The target is a bacterial exodeoxyribonuclease X-like C-terminal domain-containing protein, and the sequence used here may be just one domain of it. The binder is an antibody Fv with a heavy chain (HC) and a light chain (LC).

Target sequence: MATETSPITGIIAEEQVVIDFGEHEGKSILEICDTNPDYYSYLIEKKEEGSCMIRRGKDKSFKLYVSYTLM

Starting Fv: VH: QVQLQESGPGLVKPSETLSLTCAVSGYSISGIYVWGWIRQPPGKGLEWIGSINNKRVTFYNPSLKSRVTISVDTSKNQFSLKLSSVTAADTAVYYCAGHLLEDPPPTNWGQGTLVTVSS VL: QSVLTQPPSVSAAPGQKVTISCSGSSSNIGNYYVSWYQQLPGTAPKKLIYDDDDRPSGIPDRFSGSKSGTSATLGITGLQTGDEADYYCGTLDSNFDLVFGGGTKLEIK

The two are predicted to dock like this:
Amino acid sequence: MATETSPITGIIAEEQVVIDFGEHEGKSILEICDTNPDYYSYLIEKKEEGSCMIRRGKDKSFKLYVSYTLM
Amino acid sequence: QVQLQESGPGLVKPSETLSLTCAVSGYSISGIYVWGWIRQPPGKGLEWIGSINNKRVTFYNPSLKSRVTISVDTSKNQFSLKLSSVTAADTAVYYCAGHLLEDPPPTNWGQGTLVTVSS
Amino acid sequence: QSVLTQPPSVSAAPGQKVTISCSGSSSNIGNYYVSWYQQLPGTAPKKLIYDDDDRPSGIPDRFSGSKSGTSATLGITGLQTGDEADYYCGTLDSNFDLVFGGGTKLEIK
Repeated sequence: MATETSPITGIIAEEQVVIDFGEHEGKSILEICDTNPDYYSYLIEKKEEGSCMIRRGKDKSFKLYVSYTLM
Repeated sequence: QVQLQESGPGLVKPSETLSLTCAVSGYSISGIYVWGWIRQPPGKGLEWIGSINNKRVTFYNPSLKSRVTISVDTSKNQFSLKLSSVTAADTAVYYCAGHLLEDPPPTNWGQGTLVTVSS
Repeated sequence: QSVLTQPPSVSAAPGQKVTISCSGSSSNIGNYYVSWYQQLPGTAPKKLIYDDDDRPSGIPDRFSGSKSGTSATLGITGLQTGDEADYYCGTLDSNFDLVFGGGTKLEIK
């Protein structure tokens, strides 16, 4: 079986990465892929721009966050 | 320890370009994920000017974006601000800032430099 | 005019407590994490609170943050004269622009 990669999460499974901003905060990337394909495409664009990145949160989960905030 | 220090002329004439540099020491600028500029007019609050991320995508405050340029010079370990066509309304303390991807995230602001726009 | 609304000033005696409010909308505070900054006279701002209610290392637990709906609150207990400063809230908005409150001056009487 070939290893699949995500355009948003790379080698990390999309179900393991949770959005950490905006009105979809708390949803996994997999949930967005299944339920909101327009927003999934928007996230691809933001990932390609480098506007979003993945980090480990305090609970050790993977989060998609806004990469250029000074906050 | 990461340290940021603003430098540049403290006095700029109206209609000219304000130009500031932020020198980064104690850390390679290539390892910081976002750089930015914030200003504070005397006696007033904080205003975000703009940010540039490690992929060189820029985001500017809409009220300033036609006059703002932020750039990074990795060979000098510096990043810079240019604000064109200044008026007295641009008189402020200018802060540079950088953000690391850590939890808790460190806040690294410079000490600030006053720029006065006056004839 | 600041996008986020804060009271211009608050005051209290040493040892007391205060809260500082920051009012916004669903396009900023309602959907984006809030940070709080302390600016002592003549100095650069210092982050007190990030991610709505977390403290950076070195910030004592008498500083607290909270958020309800589109409003955020900074709480300060056990007030000391060294707490006299300006306090700012900040967050992202739906355009990923950084926005700040107008600031609140804390006076210790």

The site includes the target's tail from S67 to M71, an acidic loop from D20 to E25, the helix ending at E49, and nearby strand and loop residues such as M53, R55, K58 and V66. Residues marked HC or LC are the binder's, numbered sequentially along each chain rather than by an antibody scheme, and unmarked residues are the target's. All structures and effects on binding here are computed, not measured. Each round tests a mutation on the parent, meaning the best design so far.

Round 1 changes G to P at HC position 36, and our model estimates that this greatly diminishes binding. HC G36, in CDR-H1, only grazes L70 in the parent. The variant cannot be placed on the target with confidence, so there are no new contacts to read. Proline restricts the backbone and removes its amide hydrogen, which may disturb the structure beneath the tail. The parent is kept.

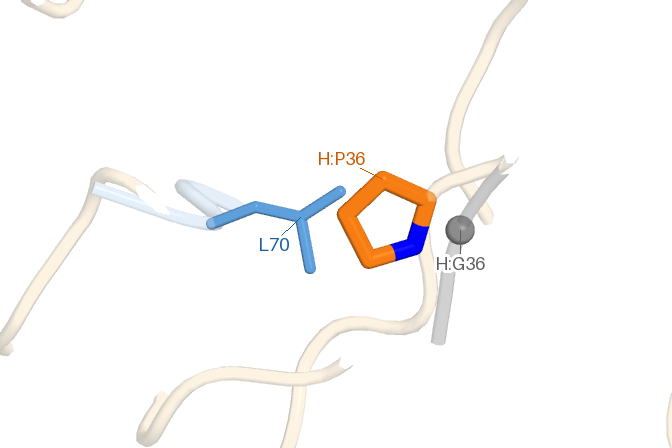
G to P at HC position 36 is laid onto the parent's pose near L70, with the old side chain gray, the new one orange and target residues blue. Only one of the repeated predictions is pictured each time, with dashes for its possible hydrogen bonds; the discussion ignores those that don't recur across predictions.

Here's what round 2, H to K at HC position 99, does to this binder: it raises predicted affinity. In CDR-H3, HC H99 hydrogen bonds to the backbone of T69. The lysine instead brushes Y65, V66, S67, T69 and L70, while HC T107 gains a hydrogen bond to the backbone of L70. The lysine's own contacts are too light to explain much, but its slim, flexible side chain may let the tail settle against CDR-H3. This variant becomes the parent.

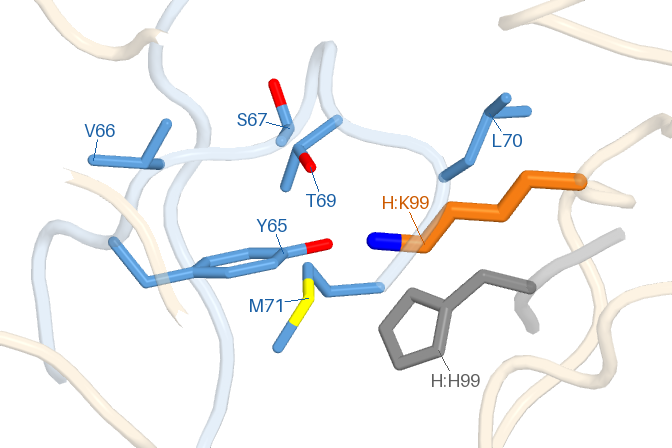
H to K at HC position 99 is shown with Y65, V66, S67, T69, L70 and M71.

The short version for round 3, T to P at LC position 91: likely worse binding. LC T91, at the base of CDR-L3, has a faint contact with M71, and the proline makes no consistent contact with the target. So small a loss hardly accounts for the result, and the position may matter more for supporting the loop. The threonine stays.

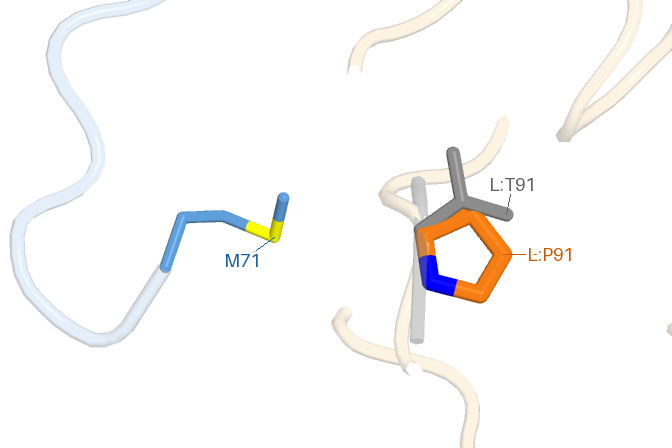
T to P at LC position 91 is shown beside M71.

For round 4, L to N at LC position 92, our model estimates essentially no change in binding. LC L92 in CDR-L3 rests against V66 and T69, which the polar asparagine only skims. Elsewhere, HC T107 gains packing with L70, and LC Y32 with V66. These gains may offset the looser fit, or the leucine may contribute little to begin with. The mutation is not carried forward.

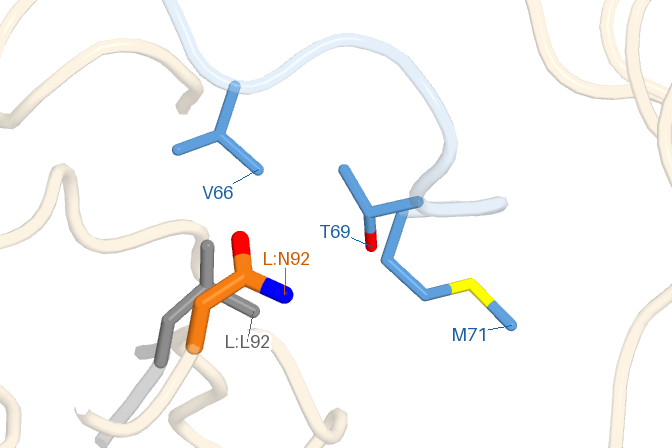
L to N at LC position 92 is shown with V66, T69 and M71.

Here's what round 5, D to E at LC position 54, does: it leaves predicted affinity about where it was. LC D54 in CDR-L2 forms a salt bridge with K58. Glutamate keeps the bridge and, being one methylene longer, also lies against the lysine. The site seems to accommodate either length of acid, and the parent keeps its aspartate.

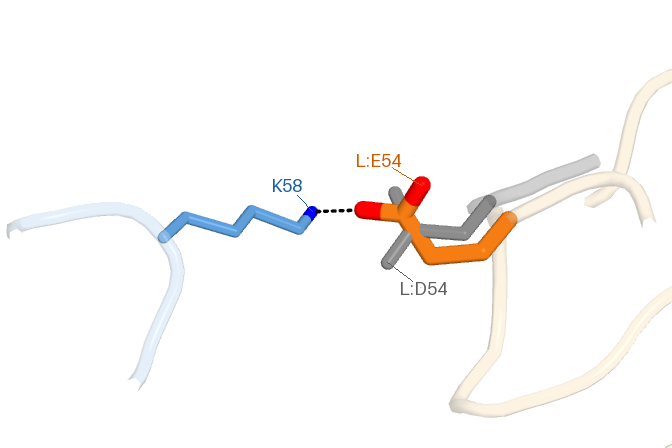
D to E at LC position 54 is shown next to K58.

The short version for round 6, D to M at LC position 54: likely no real change. Methionine gives up the salt bridge and simply packs against K58, whose long aliphatic stem can suit a flexible nonpolar neighbour. The charge pair therefore looks dispensable, perhaps because water competes for it or because the packing makes up for it. The parent is unchanged.

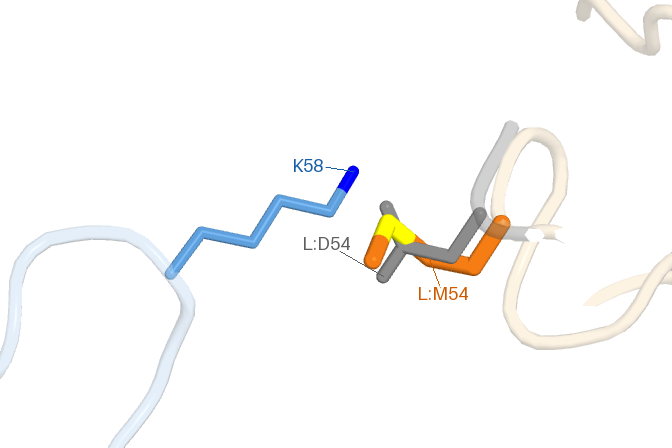
D to M at LC position 54 is shown next to K58.

Round 7 changes S to W at HC position 51, which our model estimates to diminish binding sharply. The small HC S51 in CDR-H2 is in light contact with Y68 and L70. Tryptophan presses against Y68 and M71, but the pose shifts: HC Y33 loses its packing with M53 and S67, and HC V34 loses L70. The ring probably takes up room the tail needs, so its new contacts come at the expense of the surrounding fit. The serine stays.

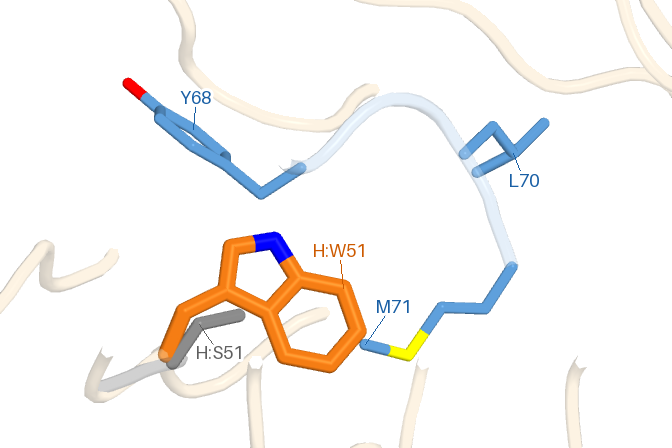
S to W at HC position 51 is shown with Y68, L70 and M71.

Here's what round 8, Y to K at LC position 33, does to the Fv: it raises predicted affinity. LC Y33 in CDR-L1 lies against D20 and hydrogen bonds to it. Lysine forms salt bridges with both D20 and E25, and a positive charge plausibly complements this acidic loop better than a neutral hydroxyl does. Y68 also changes partners, giving up its packing and hydrogen bond with LC F96 while gaining packing with HC S51 and HC N53 and a hydrogen bond to the HC S51 backbone. The new parent carries both HC K99 and LC K33.

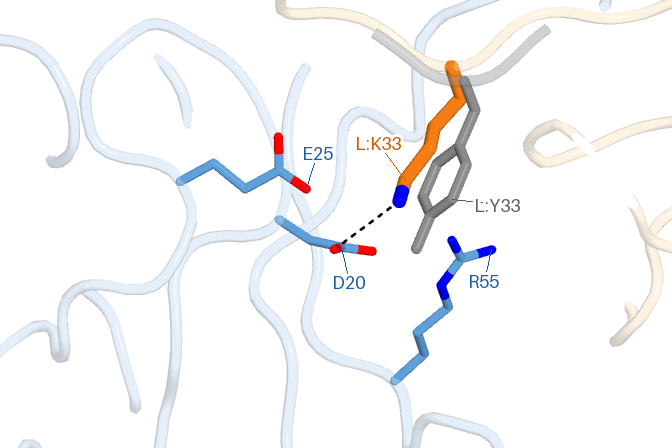
Y to K at LC position 33 is shown with D20, E25 and R55.

The short version for round 9, F to Y at HC position 59: likely much the same binding. HC F59 in CDR-H2 packs against Y68 and hydrogen bonds to it through its own backbone. Tyrosine keeps the packing and trades that bond for hydrogen bonds to K46, E49 and S51, while LC Y32 picks up V66. Polar groups pay to shed water when they pair, which may be why the new bonds bring no net benefit. The phenylalanine is retained.

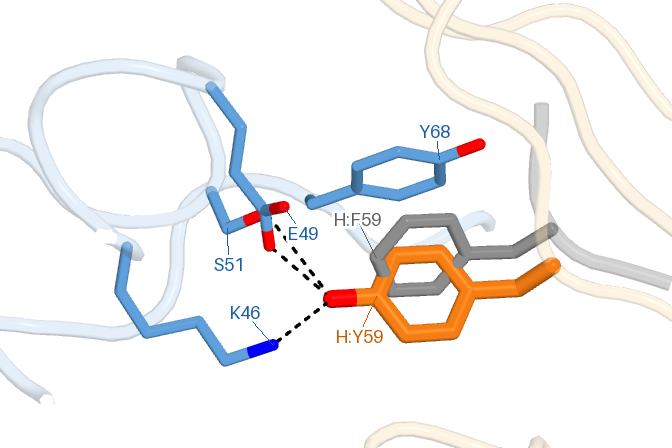
F to Y at HC position 59 is shown with K46, E49, S51 and Y68.

In round 10, our model estimates that T to L at LC position 91 greatly diminishes binding. Like the threonine, leucine makes only a glancing contact with M71. Y68 gains contacts with LC L92 and LC F96, and loses its hydrogen bonds to HC S51 and HC F59 and its packing with HC N53. Since proline also fares poorly here, threonine's compact shape and hydroxyl may help hold the base of CDR-L3 in place. The mutation is dropped.

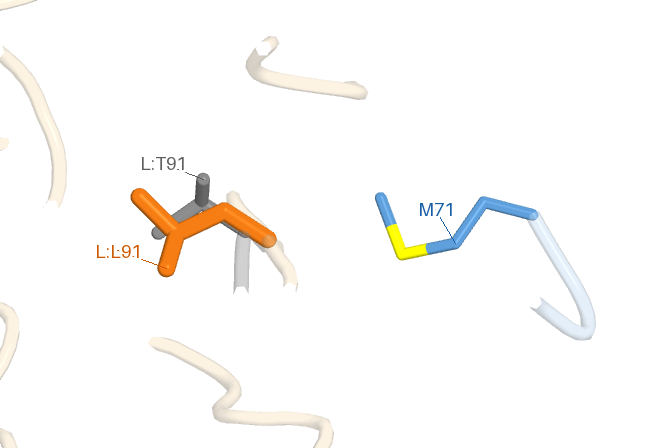
T to L at LC position 91 is shown beside M71.

Here's what round 11, N to D at LC position 31, does: it keeps predicted affinity roughly unchanged. In CDR-L1, both residues pack against G22 and share a backbone-to-backbone hydrogen bond with it, which does not require a particular side chain. Y68 again trades the same HC contacts for LC F96, so that exchange alone is unlikely to explain the large drop in round 10. The parent stays as it is.

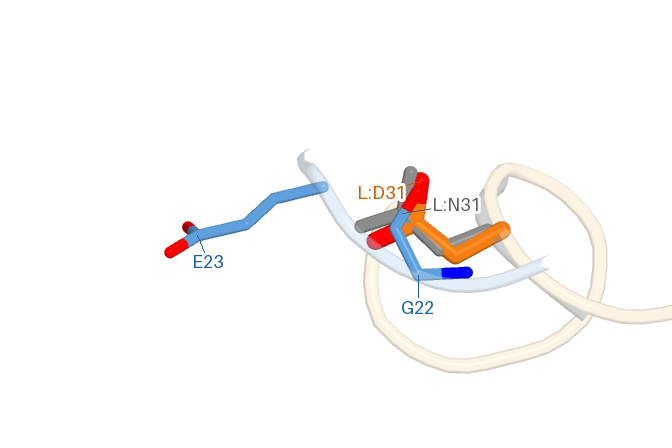
N to D at LC position 31 is shown with G22 and E23.

The short version for round 12, D to W at LC position 54: likely worse binding. Tryptophan replaces the salt bridge to K58 with packing, and Y68 loses its hydrogen bonds to HC S51 and HC F59 while gaining contact with LC F96. Methionine also lacks the charge and is tolerated, so the bulk and rigidity of the ring are the more probable cause. The aspartate stays.

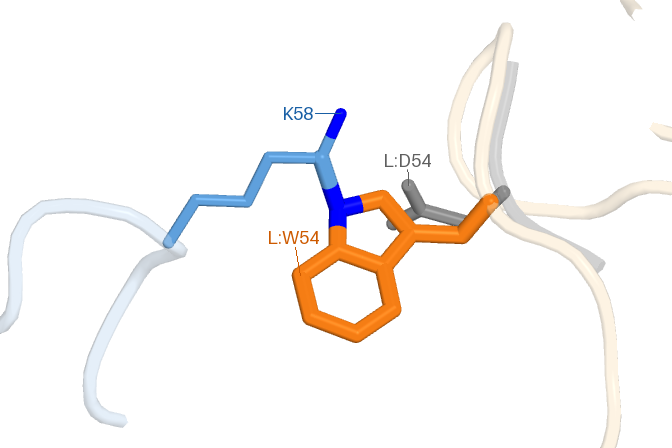
D to W at LC position 54 is shown next to K58.

Round 13 changes V to R at HC position 34, and our model estimates a large loss of binding. HC V34 in CDR-H1 offers a nonpolar surface to both Y68 and L70. Arginine still meets Y68 and reaches the backbone of G50 with a hydrogen bond, but no longer packs against L70. LC Y32 gains V66, and Y68 loses contacts with HC S51, HC N53 and HC F59. A long, charged side chain seems ill suited to this hydrophobic spot, and the valine is kept.

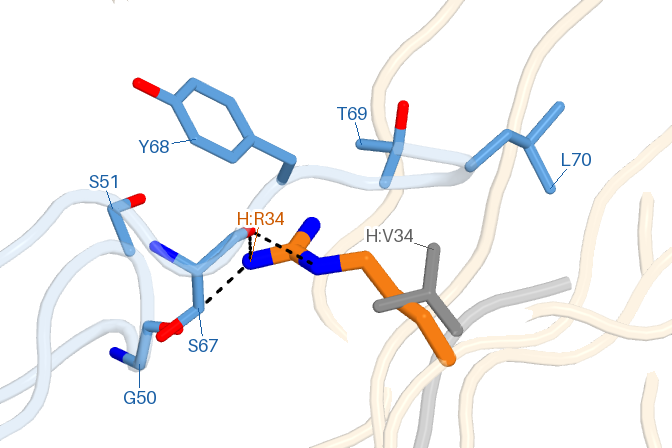
V to R at HC position 34 is shown with G50, S51, S67, Y68, T69 and L70.

Here's what round 14, I to W at HC position 52, does to this binder: it lowers predicted affinity. HC I52 in CDR-H2 just reaches Y68, and tryptophan finds no lasting contact with the target. Its neighbours on either side, HC S51 and HC N53, both lose contacts with Y68. The larger ring may be unsettling this stretch of CDR-H2 while adding nothing to the interface. The parent is kept.

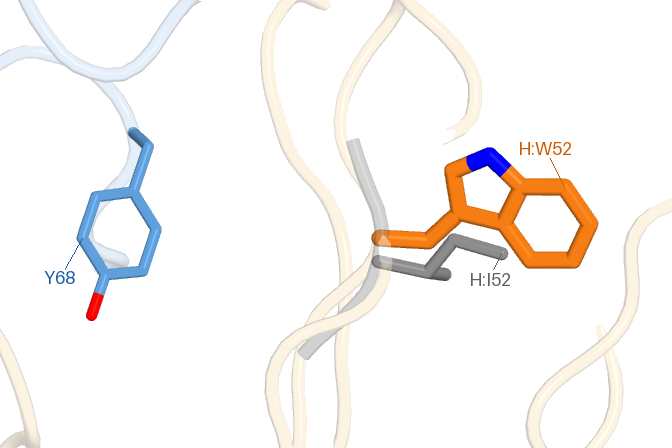
I to W at HC position 52 is shown near Y68.

The short version for round 15, N to V at LC position 31: likely worse binding. Valine preserves both the packing and the backbone hydrogen bond with G22, while Y68 moves from HC S51 and HC N53 toward LC F96. The neutral aspartate variant shows a similar pattern, so the contacts do not explain the difference. CDR-L1 may prefer a small polar residue here to a hydrophobic, beta-branched one. The asparagine stays.

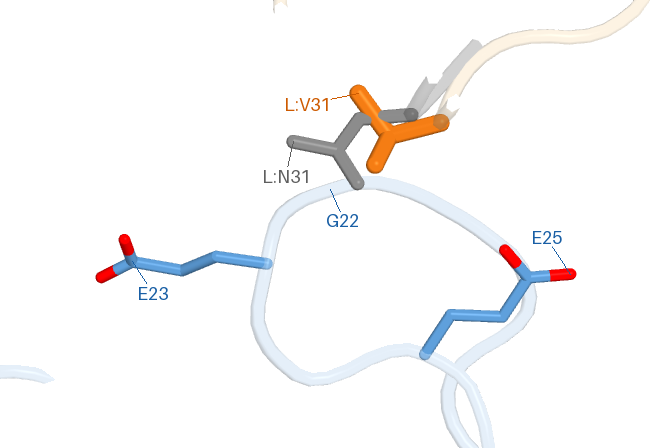
N to V at LC position 31 is shown with G22, E23 and E25.

The best design overall is the one from round 8, carrying H to K at HC position 99 and Y to K at LC position 33. It is predicted to bind far better than the starting Fv, and its interface is modelled with confidence. In that model, HC K99 hydrogen bonds to the backbones of S67 and T69.

Final Fv: VH: QVQLQESGPGLVKPSETLSLTCAVSGYSISGIYVWGWIRQPPGKGLEWIGSINNKRVTFYNPSLKSRVTISVDTSKNQFSLKLSSVTAADTAVYYCAGKLLEDPPPTNWGQGTLVTVSS VL: QSVLTQPPSVSAAPGQKVTISCSGSSSNIGNYKVSWYQQLPGTAPKKLIYDDDDRPSGIPDRFSGSKSGTSATLGITGLQTGDEADYYCGTLDSNFDLVFGGGTKLEIK

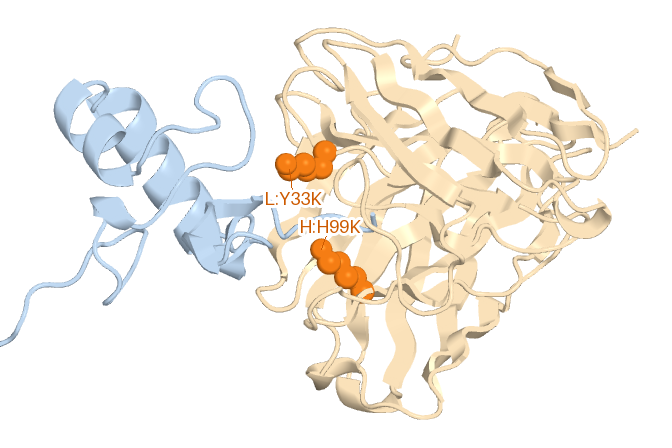
The whole final complex is shown with the target pale blue, the binder pale orange and the side chains that differ from the start as orange spheres.

For this target, the predictions favor a binder that cradles the tail in nonpolar side chains and hydrogen bonds to its backbone. Y68 lies against HC V34, HC S51, HC N53 and HC F59, L70 against HC V34, HC I38 and HC A97, and M71 against LC S35, LC K47 and LC L98. The tail's backbone pairs with HC K99, HC T107 and LC K47. Alongside the tail, LC Y32 and LC F96 cover F21, and LC D51 pairs with R55.

The favored side chains are lysine at LC position 33 facing D20 and E25, lysine at HC position 99 along the tail, a compact hydrophobic residue at HC position 34, small residues at HC positions 36 and 51, and threonine at LC position 91. There is latitude for F or Y at HC position 59, L or N at LC position 92, N or D at LC position 31, and D, E or M at LC position 54.

The predictions argue against tryptophan at HC positions 51 and 52 and LC position 54, arginine at HC position 34, valine at LC position 31, proline at HC position 36, and proline or leucine at LC position 91. Several of these positions hardly contact the target, so a light contact is no sign that there is room for a larger or stiffer residue.